# Side-chain replacements in a nanobody directed at a GntR-family regulator

The starting design was a 125-residue nanobody (VHH), modelled against a helical region and adjoining loops of a GntR-family DNA-binding transcriptional regulator from Actinomycetes. All structures and binding effects described here were computed, not measured.

Target sequence: MPRVTLVPNIRPVHLPEARQAIPHVHAYLRECILDGTLKPGTKLSQVSLARQLGISRTPLREVLRMLQEEGLVEIEPNQRTRVAGLDPQELDDIYATRILQETLALSMTIGGFGSGLRDEAERLLATLRAAAKDGDFTAWFAAHGDYHRLLTSGAGEAMQRRLRVLADRTIRYIRIYQLSEPDDWQTVGDEEHARILEALVAGDERAALSGMGRHLARTALRVLGDCAPDYAPVAVPHALALIDRD

Starting nanobody: QVQLVESGGGLVQTGGSLRLSCAASGRFFEFLPMGWFRQAPGKEREFVSSIRFDGSKTFYANSVKGRFTISRDNAKNTVYLQMNSLKAEDTAVYYCAASNRLSVRLLDPSYYDYWGQGTQVTVSS

Computed backbone of the complex, before any changes:
């Protein structure tokens, strides 16, 4: 048997009850993948990981299966497991799908966008700005996710769940590549978020949908330019053309 | 479907300055990296400078570094090349180009999908 290398940066988890092992370990490993603690392509030995986490392999296999369903790990037939790799075509496809589904969900939200939702959106934008000023990326991504969920809250539950899955699959790309050049990323995004909200308050559906689509496209193309500069995006431009009709 | 039109070329003395403009038409210009190329008589088209779609990164050929500055204004769909300290060897037709690829290090003209018609720059002593 070849010697198994420790999975980097993994800490033991505290498990108050055995039946809570799966949700707790799932949440921990998911966050490690999304924040880049576990880098794309990292091999996840089940033997080493179980030992490092302080759990048996049975609950760990179920956690890894859950992460695979979310697109965060790859499990091969020989039980070799790794953090899902970076794939420019996949990122292009995911953002194109997000453009279409988030603008659809936004259109379902605009008619019911009242003063309560406006006040909450403004609070979240203030939270985003404060987190950006402090360099607190964890708080920033949490508030950012809440902002997008608020703006898509008029969609049905199934649609909202799918949007969260898609957004989560892109977070690790942003966190890995945003850390190399963070300065203008959040400032430009803040202006875009503000314009989308202004359009929603004004009831200007065309401006809101175009603003959201262009915001997601800029995000995708910035990340793709950093991770795969020779890749020529196809899906994102098609999605933009569909939602930004003349 | 992007159309590019250069302007600002002309005759200038050694040591002088010119500013080239590239006006783009078509949708989604703000998502395309842009570049400047030049071609002197009897020579192949050569890379001069490039800029990322959002203006956040630039790249320059060694022969123009420190003398030329590329910039863009996405609100006006325009890319600029400020050329200072011009030399006789800068005499060429200057072309604006855009790429569907995202790199600013695309030195080969074959990586660019859209081209302008060119503007003449002549540097006399």
């Amino acid at each position: 048997m070849p010697r198994v290398t420790l999975v980097p940066n993994i800490r033991p988890v505290h498990l108050p009850e055995a039946r809570q092992a799966i949700p707790h370990v799932h949440a921990y490993l998911r966050e490690c993948i999304l924040d880049g603690t576990l880098k794309p392509g990292t091999k996840l030995s089940q033997v080493s990981l179980a030992r490092q986490l302080g759990i048996s392999r049975t609950p760990l296999r179920e956690v890894l299966r859950m992460l695979q369903e979310e697109g965060l790990v790859e499990i091969e037939p020989n039980q070799r497991t790794r953090v899902a790799g970076l794939d420019p075509q996949e990122l292009d496809d995911i953002y194109a799908t997000r453009i279409l589904q988030e603008t659809l969900a936004l259109s379902m939200t605009i008619g019911g966008f009242g003063s309560g939702l406006r006040d909450e959106a403004e609070r979240l934008l203030a939270t985003l700005r404060a987190a950006a000023k402090d360099g607190d990326f964890t708080a920033w991504f949490a508030a950012h996710g809440d902002y997008h969920r608020l703006l898509t809250s008029g969609a049905g539950e199934a649609m909202q769940r799918r949007l969260r899955v898609l957004a989560d699959r892109t977070i690790r790309y942003i966190r890995i590549y945003q850390l190399s050049e963070p300065d203008d990323w959040q400032t430009v995004g803040d202006e875009e978020h503000a314009r989308i909200l202004e359009a929603l308050v004004a009831g200007d559906e065309r401006a809101a949908l175009s603003g959201m689509g262009r915001h997601l496209a800029r995000t995708a193309l910035r990340v793709l330019g950093d991770c795969a500069p020779d890749y020529a995006p196809v899906a994102v431009p098609h999605a933009l053309a569909l939602i930004d009709r003349d | 479907q992007v159309q590019l039109v250069e302007s600002g070329g002309g005759l200038v003395q050694t040591g002088g300055s010119l500013r080239l403009s590239c006006a783009a038409s078509g949708r989604f210009f703000e998502f395309l990296p842009m570049g400047w190329f030049r071609q002197a008589p009897g020579k192949e088209r050569e890379f001069v400078s490039s800029i990322r779609f959002d203006g956040s990164k630039t790249f320059y050929a060694n022969s123009v570094k420190g003398r030329f500055t590329i910039s863009r204004d996405n609100a006006k769909n325009t890319v600029y090349l400020q050329m200072n300290s011009l030399k006789a060897e800068d005499t060429a037709v200057y072309y604006c180009a855009a790429s569907n690829r995202l790199s600013v290090r695309l030195l080969d003209p074959s990586y660019y999908d859209y081209w302008g018609q060119g503007t003449q720059v002549t540097v006399s002593s």

Residues are numbered sequentially along each chain, without an antibody scheme. In CDR1, F28 and F31 lay against the target surface around R214 and L240, E30 paired with target R214, and R27 hydrogen-bonded to the backbone of target D244. In CDR2, F53 rested on target L221 and R222, D54 paired with R222, and R52 and K57 with target E181 and D226. In CDR3, L102 and S103 met the target loop at P229. Each mutant was compared with the reference, the best design up to that point.

## 1. S103L

The computed result for S103L was weaker binding. In CDR3, serine had rested on target P229 and shared a backbone hydrogen bond with it, whereas leucine only grazed it. The bulkier side chain probably disturbed this close approach, and serine was retained.

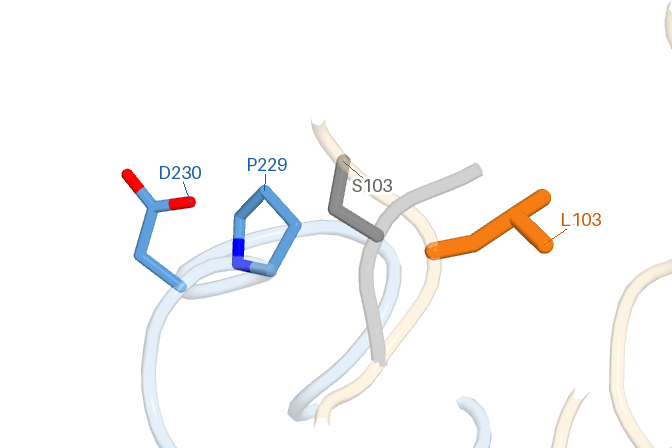
S103L beside target P229 and D230, with the old side chain gray, the new one orange and target residues blue. The close-ups each come from a single predicted structure, whose polar contacts are dashed; the text goes by what most predictions agree on, which may be fewer bonds.

## 2. L106N

When L106N was made, predicted recognition of the target improved. This CDR3 leucine had only brushed target D230, and asparagine made no lasting contact. However, binder R101 now lay against target D230 and A232, and binder Y111 hydrogen-bonded to the P229 backbone, suggesting that the loop had settled differently. This mutant became the reference.

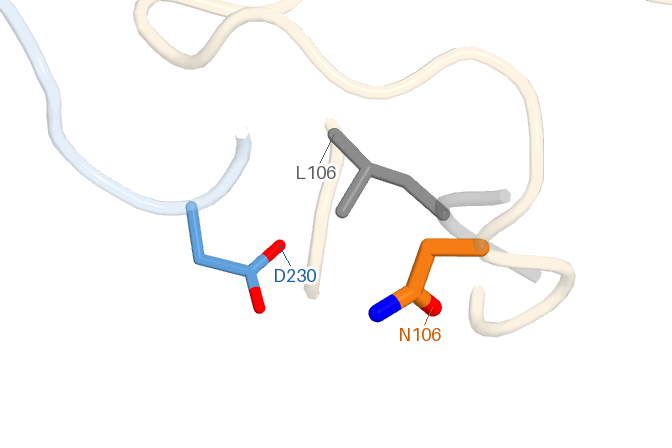
L106N near target D230.

## 3. R27K

R27K left predicted binding essentially where it was. Lysine kept the CDR1 hydrogen bond to the backbone of target D244, though not arginine's salt bridge to that residue. The reference was unchanged.

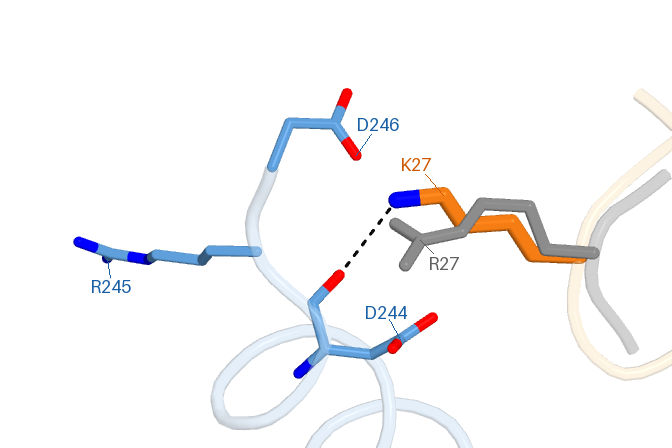
R27K with target D244, R245 and D246.

## 4. E30V+Y111I

With E30V+Y111I, modelled binding came out far weaker than for the reference. Binder E30 had formed a salt bridge with target R214, and Y111 had hydrogen-bonded to target P229 and D230. Aliphatic side chains cannot supply such polar interactions, but the mutant could not be placed reliably on the target, so its contacts and each replacement's share of the loss remained uncertain. Both were discarded.

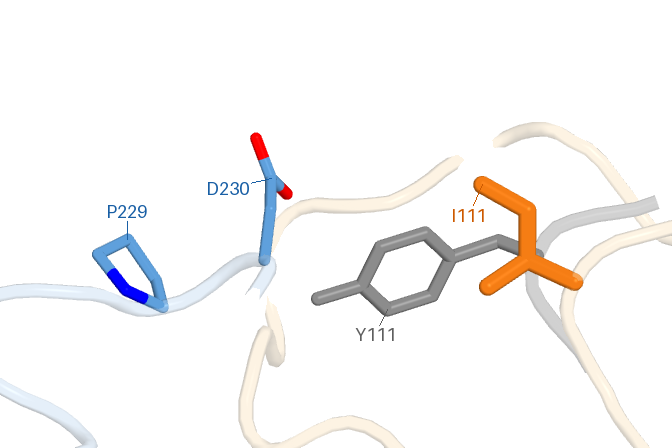
Y111I with target P229 and D230.

## 5. R101K+L102V

For R101K+L102V, the predicted consequence was much poorer binding. In CDR3, lysine preserved arginine's packing on target D230 and A232, and valine still touched leucine's partners, L224, G225, P229 and P233. The backbone hydrogen bond from position 102 to P229 disappeared, as did the bond from binder Y111 to D230. These conservative changes may together have unsettled the loop, and neither was kept.

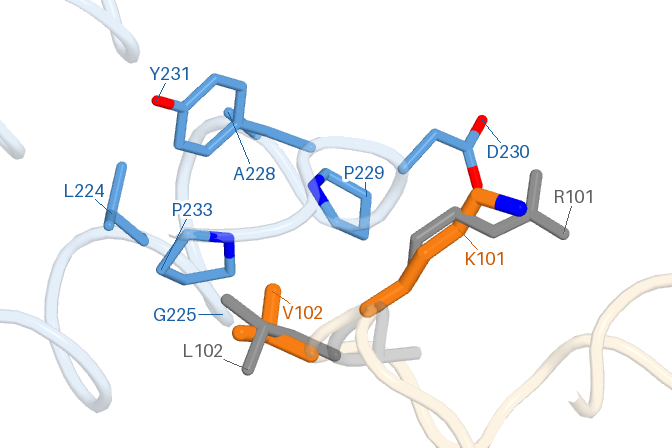
R101K+L102V among target residues including L224, G225, P229, D230 and P233.

## 6. M34V

Once the binder took on M34V, its predicted engagement with the target was enhanced. Neither side chain at this CDR1 position made steady target contact, although binder F31 gained packing on target R214. Position 34 usually faces the nanobody core, so valine may have acted by adjusting the loop's support. This mutant became the reference.

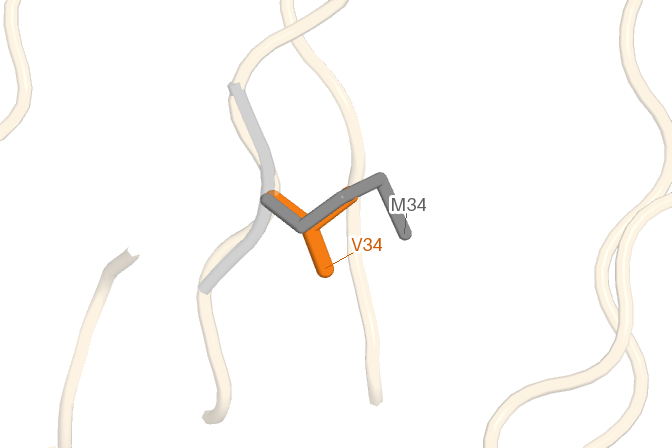
M34V, with no target residue close enough to be drawn.

## 7. S56G

Computation gave roughly unaltered binding for S56G. This CDR2 serine had only skimmed target D184 and R222, and glycine made no stable contact. Binder R52 switched its salt bridge from target D226 to E181, and K57 lost its own to D226, without evident net cost. The replacement was not adopted.

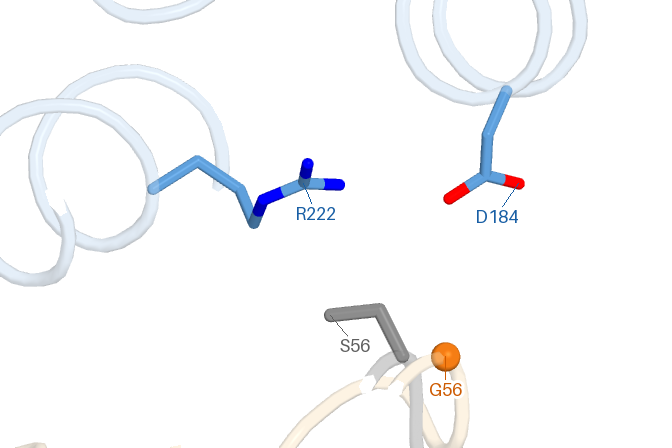
S56G near target D184 and R222.

## 8. P33N+S103N

When P33N+S103N was introduced, predicted recognition improved. Position 33 in CDR1 had no steady target contact before or after. N103 kept serine's interactions with target P229 and added a hydrogen bond to D230, plausibly because its amide reached farther than the hydroxyl. Binder R27 gained a salt bridge with target D246, while L102 lost its hold on P229. This comparison could not separate the replacements, and both entered the reference.

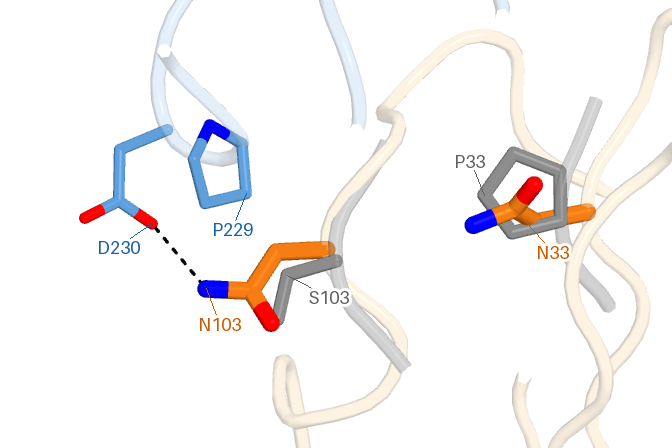
P33N+S103N, shown with target P229 and D230.

## 9. N103S

N103S pushed predicted binding sharply downward. Serine maintained the packing and backbone bond with target P229 but lost the hydrogen bond to D230. Since binder N33 remained, this reversion isolated the value of N103, which was retained. Together with the leucine result, it suggested a need for a polar side chain long enough to reach the aspartate.

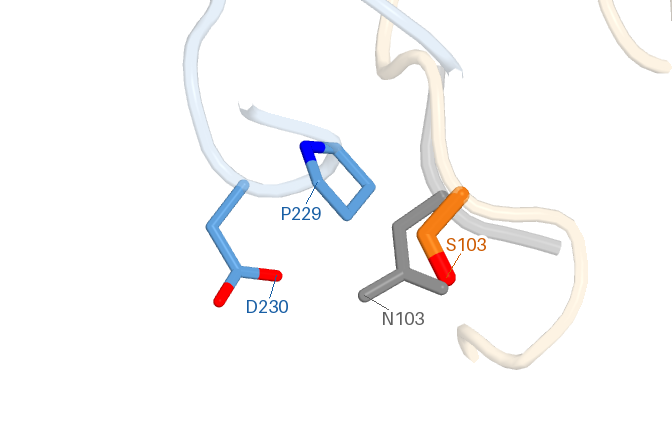
N103S beside target P229 and D230.

## 10. N100D

With N100D, computed binding came out weaker than for the reference. Both side chains at this CDR3 position only grazed target P233, so the contacts did not explain the loss. A new negative charge near the loop carrying target D230 may have been unfavorable. Asparagine stayed.

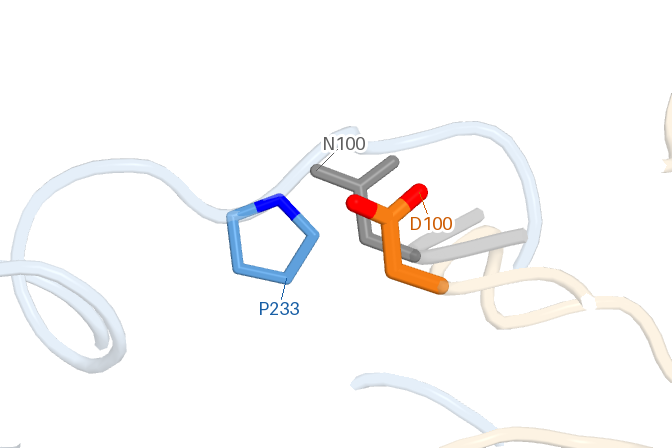
N100D near target P233.

## 11. D54E

In the case of D54E, predicted binding worsened greatly. Glutamate kept the CDR2 salt bridge with target R222 and added another with R218, but it also approached the acidic target residue D184. Repulsion or strain from the longer side chain may have outweighed the added pairing. The mutant was set aside.

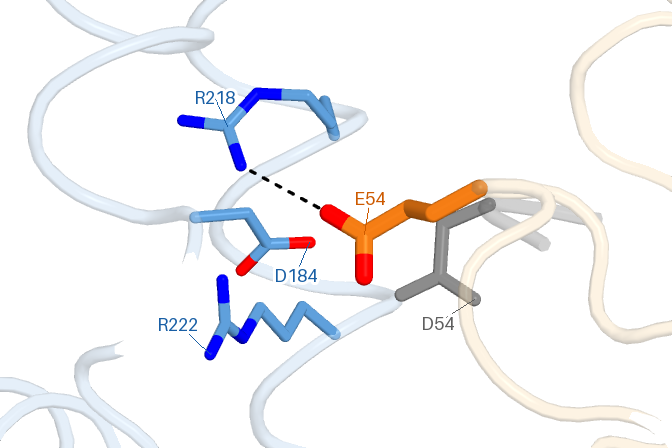
D54E among target D184, R218 and R222.

## 12. R27K

When the current reference took on R27K, its predicted engagement was preserved. Lysine retained the hydrogen bond to the target D244 backbone and formed a salt bridge with D244, replacing arginine's with D246. This acidic end of the target apparently accommodated either base, and arginine remained.

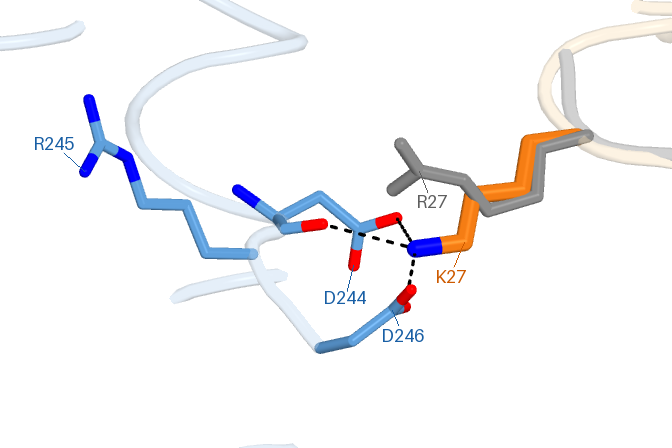
R27K with target D244, R245 and D246.

## 13. F53W

The computed result for F53W was far weaker binding. Like phenylalanine, tryptophan lay against target L221 and R222, and it also reached R218. However, binder R52 lost its salt bridge with target D226, and N103 its hydrogen bond to D230. The larger ring probably shifted the binder enough to disrupt contacts beyond CDR2, and it was not carried forward.

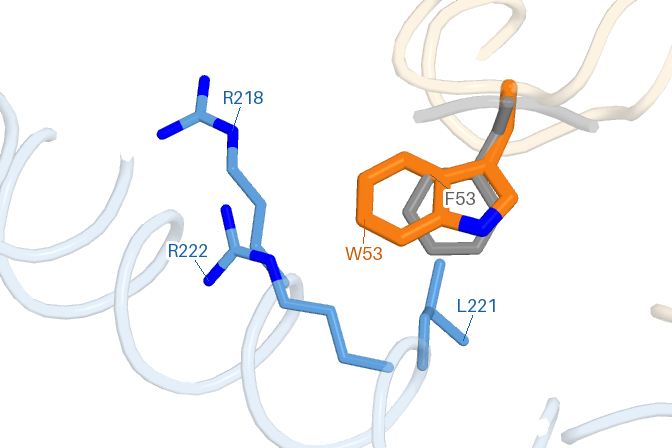
F53W against target R218, L221 and R222.

## 14. R27K+L107I

When R27K+L107I was made, predicted recognition continued largely unaltered. K27 again kept the bond to the target D244 backbone and paired with D244 instead of D246. In CDR3, neither leucine nor its isomer at position 107 engaged the target steadily. The reference stood.

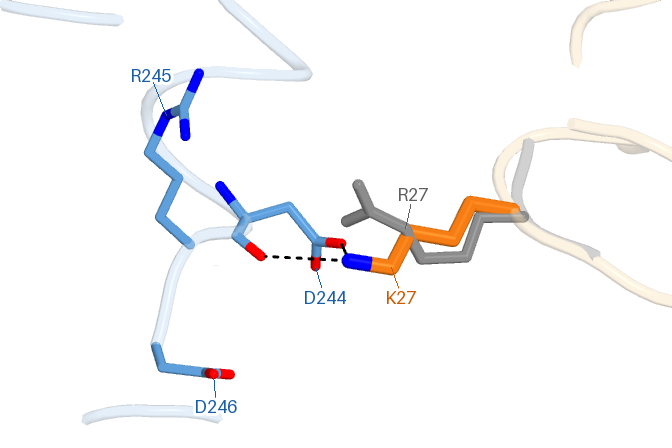
R27K with target D244, R245 and D246.

## 15. K57Y

K57Y moved predicted binding downward. In the reference, this CDR2 lysine made only marginal contact with target D226, and tyrosine made none that persisted. Positive charge near target E181 and D226 may have helped even without a stable salt bridge. Lysine was kept.

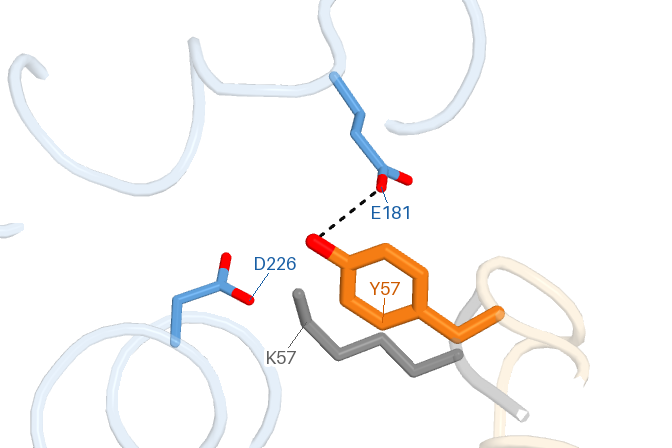
K57Y near target E181 and D226.

## 16. R52G+S56T

With R52G+S56T, modelled binding came out weaker than for the reference. Glycine removed the salt bridge from binder R52 to target D226, along with a potentially repulsive approach to R222. Threonine lost serine's glancing contact with R222. Given the tolerance of S56G, losing the arginine was the likelier cause, although neither replacement was tested alone. Both were discarded.

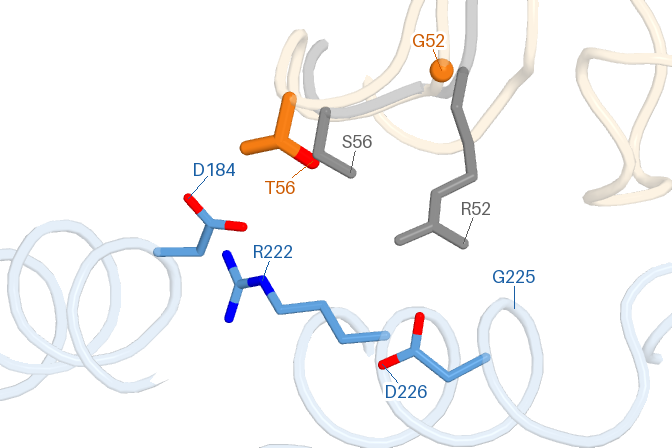
R52G+S56T with target D184, R222, G225 and D226.

## What the target favored

The best design was mutant 8, carrying P33N+M34V+S103N+L106N. It had a confidently modelled interface and was predicted to bind far better than the starting nanobody.

Final nanobody: QVQLVESGGGLVQTGGSLRLSCAASGRFFEFLNVGWFRQAPGKEREFVSSIRFDGSKTFYANSVKGRFTISRDNAKNTVYLQMNSLKAEDTAVYYCAASNRLNVRNLDPSYYDYWGQGTQVTVSS

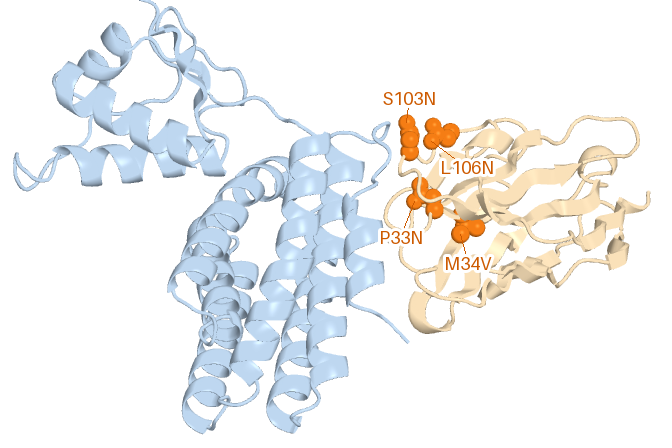
The final complex, with the target pale blue, the binder pale orange and side chains that differ from the start as orange spheres.

The predictions favored a nonpolar surface bordered by well-placed polar groups. Binder F28 and F31 covered the target patch around R214, A217 and L240, although neither was varied. F53 lay on target L221 and R222, and L102 on L224, G225 and P233. The clearest polar preference was for asparagine at binder position 103, which bonded to both the target P229 backbone and D230.

Charge was best matched locally, with binder E30 facing target R214, the short D54 facing R222, and R52 and K57 near D226. Position 27 accepted arginine or lysine beside target D244 and D246. V34 and N106 were favored without steady target contact, while the separate contribution of N33 remained unresolved.

The predictions argued against enlarging F53 or D54, placing leucine or serine at 103, introducing aspartate at 100, or exchanging K57 for tyrosine. E30V+Y111I, R101K+L102V and R52G+S56T were disfavored as pairs. Additional contacts were no guarantee of stronger predicted binding when they brought like charges together or displaced existing bonds.